# Reading a minibinder's interface with a TY-Chap domain protein

The target is a TY-Chap N-terminal domain-containing protein from Chloroflexota.

Target sequence: MKASTPETRIQMFREQLRALMEAPPGSAVVFEIPGRPLAYVQLERTPEGLRGEVCSGDWGPRRRARPLPRAAQERLRGMGWILPPRLREQNPFKPFSPGDPEAIAQEIERIFREIYQCPPDYTVRTEGVLHAKP

Starting binder: MRLMGMRVSLGHPDEVDNDVSSPEDAERLIRAYMAENGLEIVILERYRDGDDTKFFVETKRGREYIFKLEPN

This is the structural model for those sequences.
Amino acid sequence: MKASTPETRIQMFREQLRALMEAPPGSAVVFEIPGRPLAYVQLERTPEGLRGEVCSGDWGPRRRARPLPRAAQERLRGMGWILPPRLREQNPFKPFSPGDPEAIAQEIERIFREIYQCPPDYTVRTEGVLHAKP
Amino acid sequence: MRLMGMRVSLGHPDEVDNDVSSPEDAERLIRAYMAENGLEIVILERYRDGDDTKFFVETKRGREYIFKLEPN
Repeated sequence: MKASTPETRIQMFREQLRALMEAPPGSAVVFEIPGRPLAYVQLERTPEGLRGEVCSGDWGPRRRARPLPRAAQERLRGMGWILPPRLREQNPFKPFSPGDPEAIAQEIERIFREIYQCPPDYTVRTEGVLHAKP
Repeated sequence: MRLMGMRVSLGHPDEVDNDVSSPEDAERLIRAYMAENGLEIVILERYRDGDDTKFFVETKRGREYIFKLEPN
């Protein structure tokens, strides 16, 4: 088991994104924080590249919601992410066309560290590339 | 009433059933749907979002789902 460092996390993100680029459109990969509900980054394969989503945290009943603070929303917007008007209905998203796994992997690390404020040694869980259901 | 469901991290709503008579009926259908997909529920919580009745579900493996009961 490797220590959880920015380098090892970015390598894992990159490898998953390279695999996703090889998958049919509609396939996705999700990066989640174990034990922290509603904190994830998801990427979906599109015909033009990849489409990213960052969980708004604004899902579910109010007592379980962990909505992104306004400062985090503004920082995400500054990173080029589109914030929809109702974060309870749609996550912030960003298209990447044609999608660069290295650049996107570094952006995912920034999201977990800066938007979700994960500690330097945080770990990430993924189920790998998931195909859309028929 | 129609029961829609989605895994939060994937976001693609699926129709679970289109002839749902009550929130209690919806909860039964949610448990059946999750069982059919091999998913063990550890939280099932009904809540209101405006005029909609919704259900938050967390599985043993840490997945989150939202189900929504809406008019046909």

Every structure and binding outcome here is a computed prediction, and nothing has been measured.

## The binder's second and third strands and the loop after its first

Q: Would the D14→Y mutant outcompete the starting binder for the target?

A: Plausibly not; they are predicted to be evenly matched. On the binder's second strand, aspartate only grazes target K133, whereas tyrosine rests against it. Binder H12 also gains contacts with target E44 and A132, but none of this yields an advantage. The starting binder remains the parent sequence, meaning the best design so far.

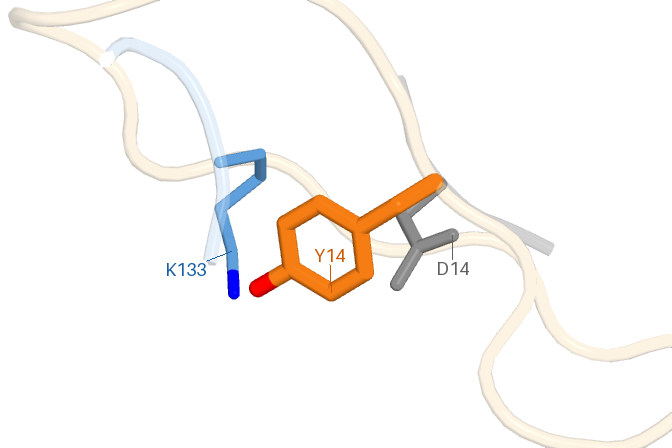
D14→Y beside target K133, with the old side chain gray, the new one orange and target residues blue. Dashes in these pictures mark polar contacts in a single prediction; the description keeps to bonds found in a majority of the models.

Q: How does Y47→I compare with the parent sequence?

A: It is predicted to underperform by a wide margin. The third-strand tyrosine lies against target G60 and P61, and the mutant cannot be placed reliably on the target. A flat ring probably covers this glycine-proline surface in a way that a shorter, branched side chain cannot.

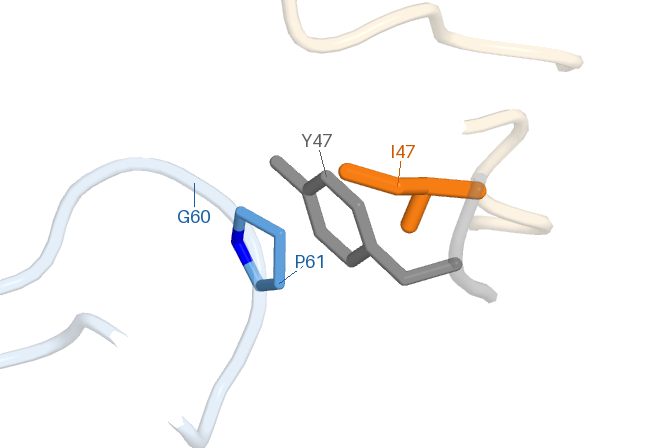
Y47→I beside target G60 and P61.

Q: Which direction does binding move with V8→N?

A: Downward, in the prediction. This loop valine nestles against target Y40 and W59 while its backbone hydrogen-bonds to Y40. The mutant's pose is uncertain, but a polar amide is presumably a poorer partner for those aromatic rings.

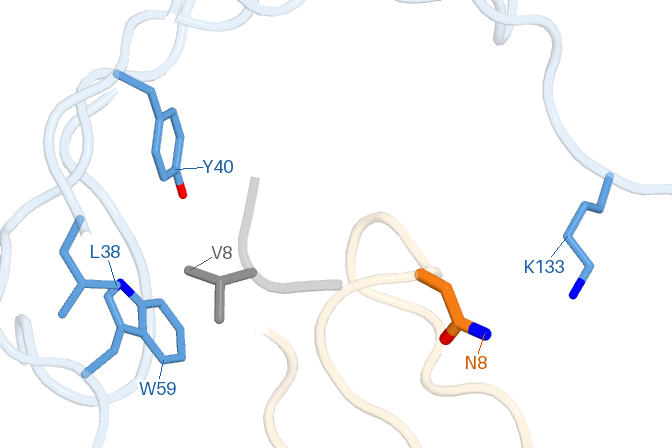
V8→N, laid onto the parent's pose, with target L38, Y40, W59 and K133.

## The fifth strand and the binder's loops

Q: What is the net effect on binding of E64→L?

A: A large predicted gain. The fifth-strand glutamate sits against nonpolar target P37 and L38, with its charge close to that of target E32. Leucine keeps the packing and removes the like-charge pairing, which probably explains the gain. Elsewhere, binder H12 meets target A132 and binder Y47 hydrogen-bonds to target E89, although binder D49 now lies near that same acid. This mutant becomes the parent sequence.

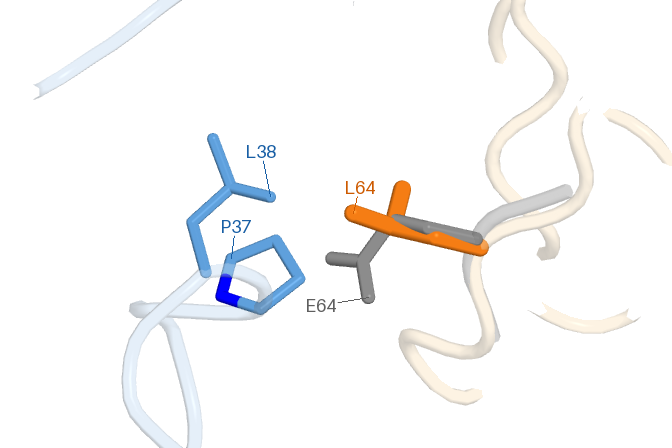
E64→L beside target P37 and L38.

Q: Does H12→K strengthen the binder's hold on the target?

A: No, predicted binding gets much weaker. The loop histidine rests on target A132, while lysine finds no lasting partner, and the hydrogen bond from binder Y47 to target E89 disappears. A compact ring may settle here more readily than a long, flexible cation.

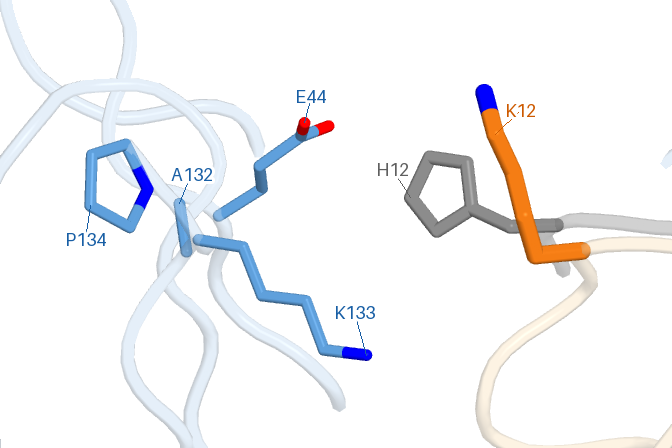
H12→K with target E44, A132, K133 and P134.

Q: Is I66→T deleterious, neutral or advantageous to binding?

A: Strongly deleterious, as modelled. On the fifth strand, isoleucine brushes target W59, G60 and E89, while threonine brushes only W59. Target E89 loses its hydrogen bond with binder Y47 and its salt bridge with binder K54. These indirect losses may outweigh any relief from its separation from binder D49.

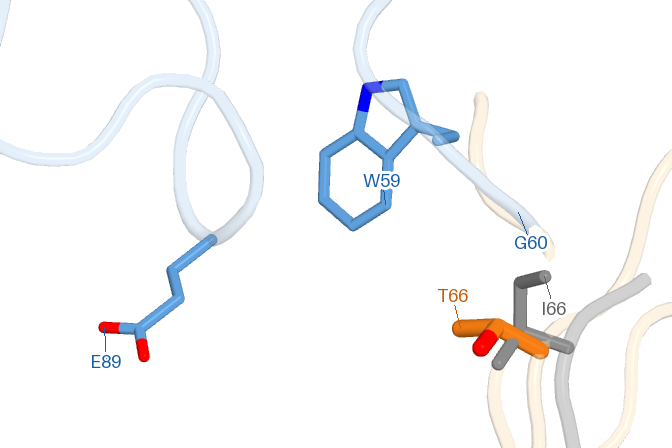
I66→T with target W59, G60 and E89.

Q: Would the R61→K mutant outcompete the parent sequence?

A: No, it is expected to lose. Both loop residues are positive and make a backbone hydrogen bond to target R125, and the mutant even adds a backbone hydrogen bond from binder L10 to target Q42. The contacts do not explain the decline.

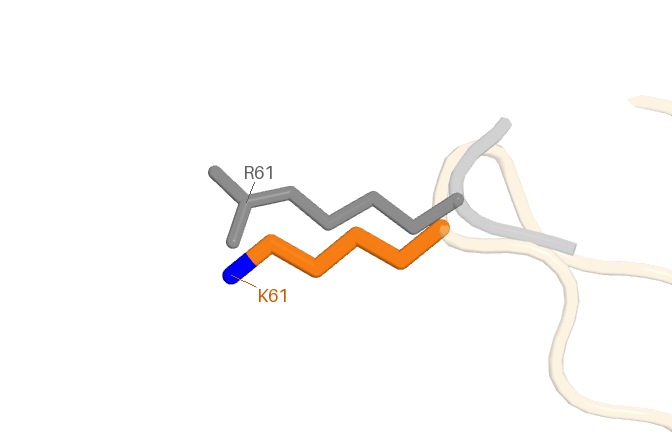
R61→K, with no target residue near enough to draw.

## Around the target's sheet, helix and tail

Q: How does S9→V/I43→E/E45→A fare against the parent sequence?

A: It probably underperforms, and by a large computed margin. Valine keeps the loop serine's contacts with target V30 and Y40. On the third strand, the salt bridges to the target's helical R63 and R64 pass from binder position 45 to 43. That sacrifices isoleucine's packing against target R64, and alanine no longer reaches target P61.

Binder E58 gains a salt bridge to target R64, but binder R7, Y47 and R61 lose their links to target E32, E89 and R125, respectively. This mutant alone cannot apportion the blame.

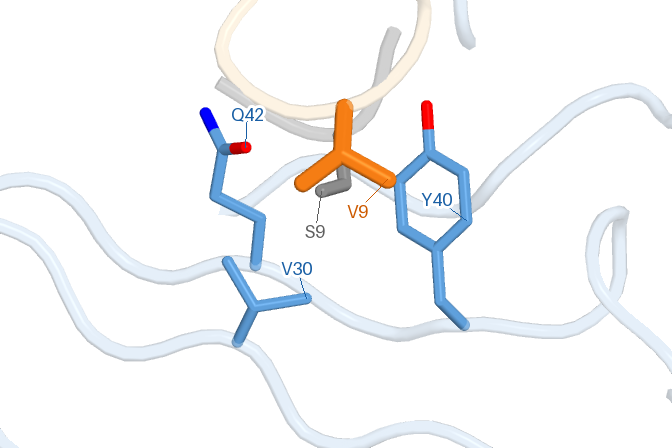
The S9→V substitution with target V30, Y40 and Q42.

Q: Which direction does binding move with D14→Y, now that the binder carries L64?

A: Upward, according to the prediction. Aspartate has no stable partner here, whereas tyrosine lies against target P134, a ring-on-proline pairing that is often favorable. Binder I66 also settles against target W59. The same substitution was neutral earlier, so its value evidently depends on the rest of the binder. The parent sequence now carries Y14 and L64.

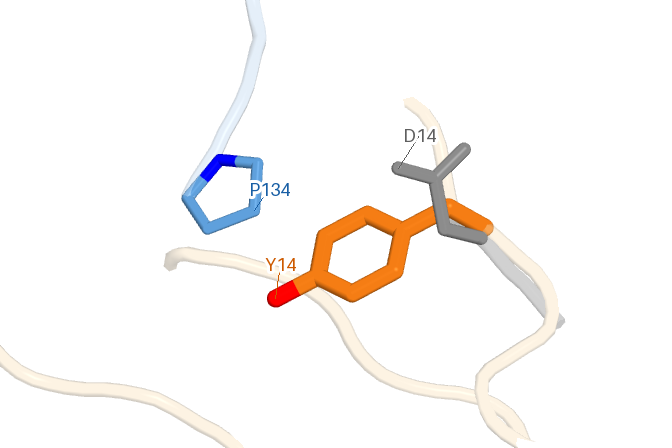
D14→Y beside target P134.

Q: What is the net effect of S9→V on its own?

A: A large loss in predicted binding. Either residue contacts target V30 and Y40, but binder Y14 loses its hold on target P134. The site may be too tight for anything bulkier than serine, though the contacts do not establish that.

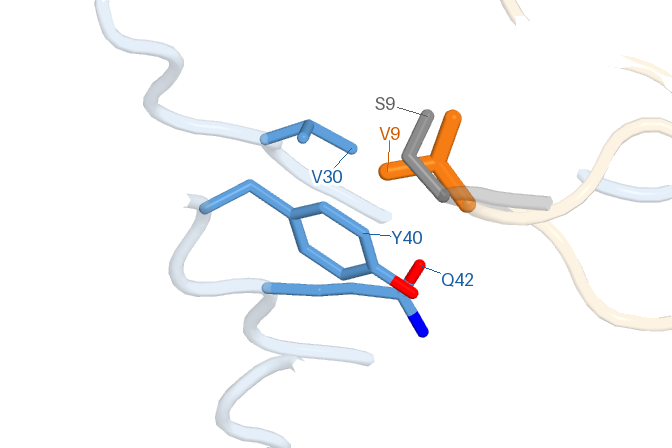
S9→V with target V30, Y40 and Q42.

Q: Does M6→Y/R7→Y/S9→M strengthen the binder's grip?

A: No, modelled binding is far weaker. On the first strand, Y6 still leans on target W59, but Y7 merely skims target L130, giving up arginine's salt bridges to target E32 and E127. Binder M9 retains target V30 and Y40 and adds a backbone hydrogen bond to target Q42. Binder E58 gains target P37, while binder Y14 loses target P134. The missing charge pairs are a plausible cause, but their effect is not isolated.

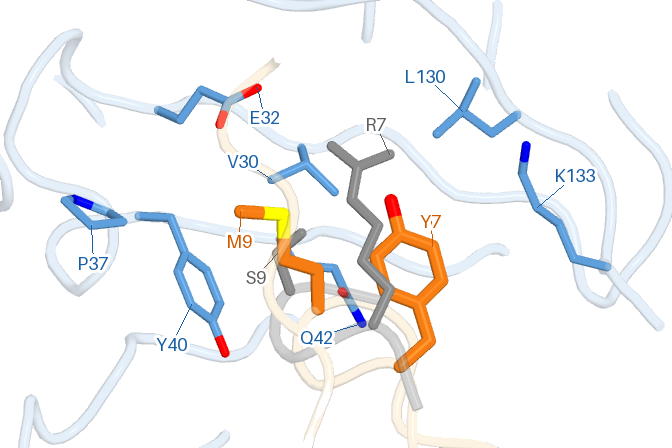
S9→M and R7→Y with target V30, E32, P37, Y40, Q42, L130 and K133.

## The position 61 loop and the third strand

Q: Is R61→K deleterious, neutral or advantageous in the present parent sequence?

A: It is predicted to be neutral, and arginine stays. The backbone hydrogen bond to target R125 survives, as it needs no particular side chain. Binder Y14 leaves target P134 without evident cost, a warning against blaming other losses on that contact alone.

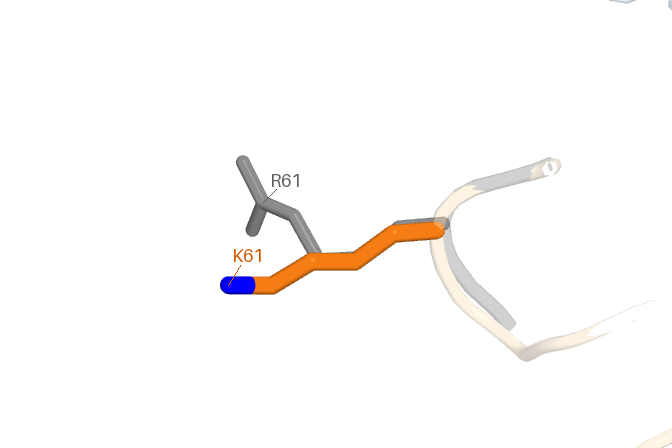
R61→K, with no target residue within drawing range.

Q: Would Y47→I outcompete the parent sequence that carries Y14 and L64?

A: No, it is expected to lose heavily. Tyrosine now hydrogen-bonds to target E89 as well as covering target G60 and P61. Isoleucine offers neither hydroxyl nor ring, and again no dependable pose emerges. Gains elsewhere apparently do not make this tyrosine dispensable.

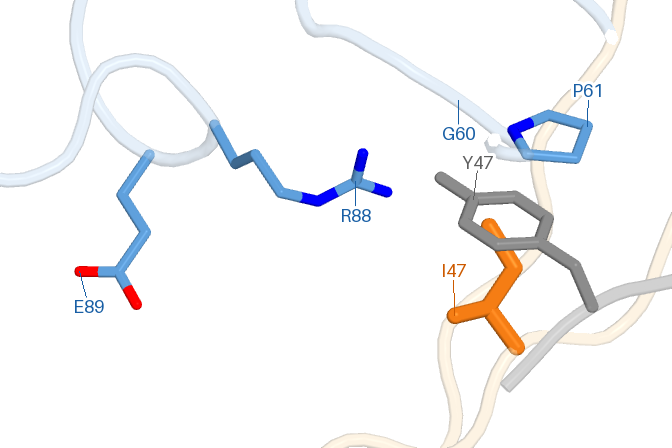
Y47→I with target G60, P61, R88 and E89.

Q: How does G11→Y/E45→D/R61→L compare with the parent sequence?

A: It is predicted to fall far short. The loop glycine has no steady partner, and tyrosine only grazes target W59. The shorter acid at position 45 keeps the salt bridges to target R63 and R64, but lies against R64 instead of target P61. Leucine preserves the backbone bond to target R125. Binder H12 loses its hydrogen bond to target E44, and binder I66 its packing against target W59. Lost loop flexibility or the acid's shorter reach could matter, but the substitutions cannot be separated.

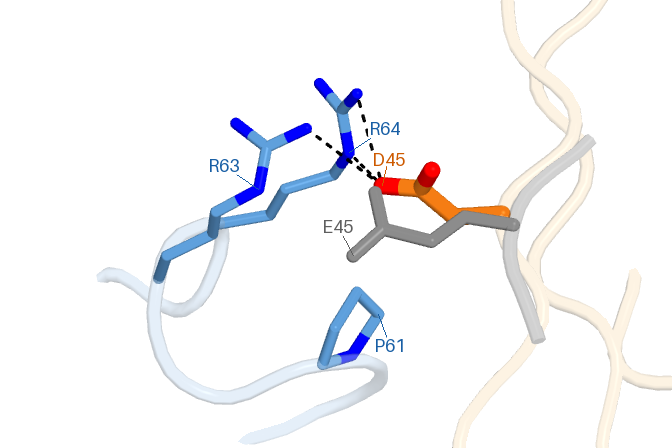
The E45→D substitution with target P61, R63 and R64.

## The fifth strand and the target's loops

Q: Which direction does binding move with I66→F?

A: Steeply downward, as computed. Phenylalanine keeps isoleucine's contact with target W59 and extends to target G60, while binder L10 gains a backbone hydrogen bond to target Q42. However, binder F56 loses its contact with target G60. The new ring may crowd a useful neighbor out of place.

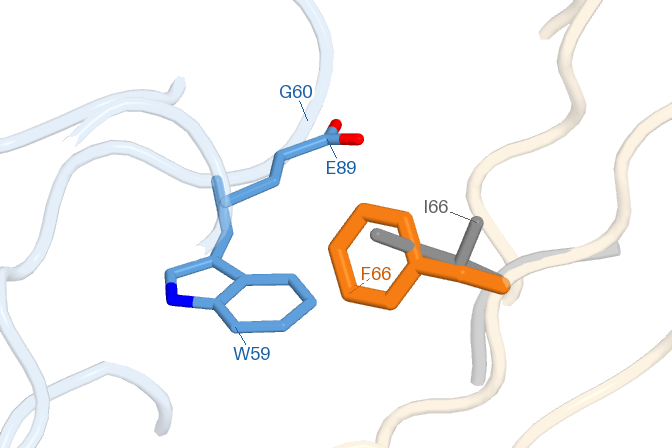
I66→F with target W59, G60 and E89.

Q: What is the net effect on binding of Y14→W/L64→R/Y65→F?

A: A large predicted loss. In the parent sequence, Y14 rests on target P134, L64 covers target P37 and L38, and Y65 has no consistent target contact. The mutant has no trustworthy pose, so its contacts are unknown. Returning a charge to the nonpolar patch at position 64 is a reasonable suspect, though unproven.

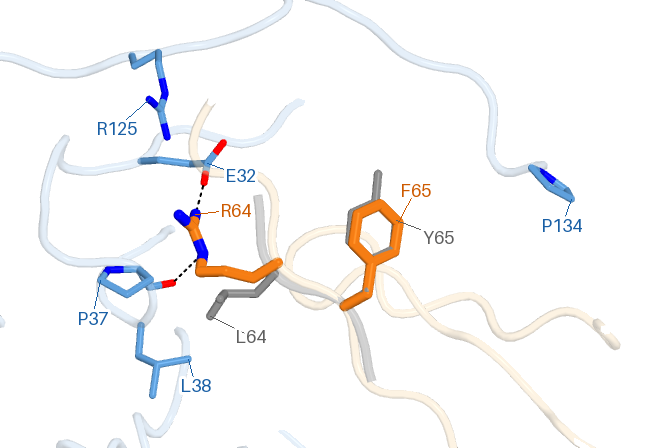
L64→R and Y65→F with target E32, P37, L38, R125 and P134.

Q: Does D49→L/G62→E/I66→S strengthen the binder's hold on the target?

A: Yes, it strengthens predicted binding. On the third strand, leucine replaces an acid near target E89 and fits against target R88 and E89. On the fifth, glycine only skims target E32, P37 and R125, whereas glutamate forms a salt bridge with R125 and a hydrogen bond to the backbone of target G35. Binder R61 loses its backbone bond to target R125, and S66 gives up target W59, just grazing E89.

Relieved repulsion and the new charge pair may outweigh those losses, but no single substitution can take the credit. All three are carried forward.

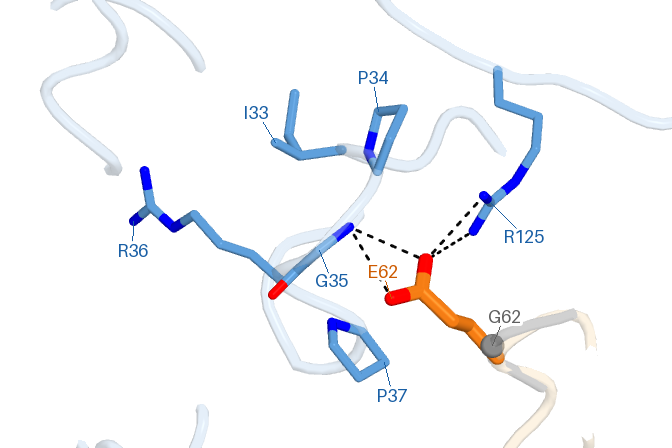
The G62→E substitution with target I33, P34, G35, R36, P37 and R125.

## The whole interface

The best design overall carries D14→Y/D49→L/G62→E/E64→L/I66→S. It has a confidently modelled interface and is predicted to bind far better than the starting binder.

Final sequence: MRLMGMRVSLGHPYEVDNDVSSPEDAERLIRAYMAENGLEIVILERYRLGDDTKFFVETKRERLYSFKLEPN

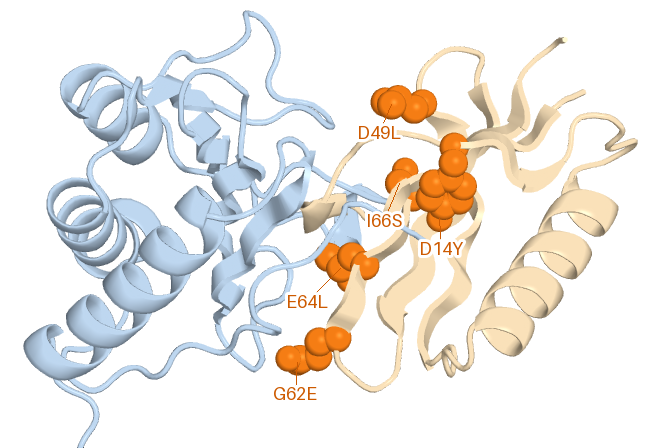
The final complex, with the target pale blue, the binder pale orange and side chains that differ from the start as orange spheres.

The predictions favor a binder that covers the target's nonpolar patches. That means valine at 8 against target Y40 and W59, tyrosine at 47 against target G60 and P61, leucine at 64 against target P37 and L38, and, alongside that leucine, tyrosine at 14 against target P134. Binder M6, I43 and F56 add packing, though none is tested alone. In the loop after the first strand, the predictions prefer a small serine at 9 and histidine at 12.

The favored design also matches the target's charges. Binder R7 pairs with target E32 and E127, binder R63 with target E127, binder K54 with target E89, binder E45 with target R63 and R64, and binder E62 with target R125. An uncharged leucine at 49 sits beside target E89. Support for these choices comes only from modelled contacts and combined substitutions.

The predictions disfavor an acid at binder position 64, asparagine at 8, valine at 9, lysine at 12 and isoleucine at 47, and they show no benefit from lysine at 61. Position 66 follows no simple size rule: threonine and phenylalanine each fare much worse than isoleucine, and serine is supported only in the company of binder L49 and E62.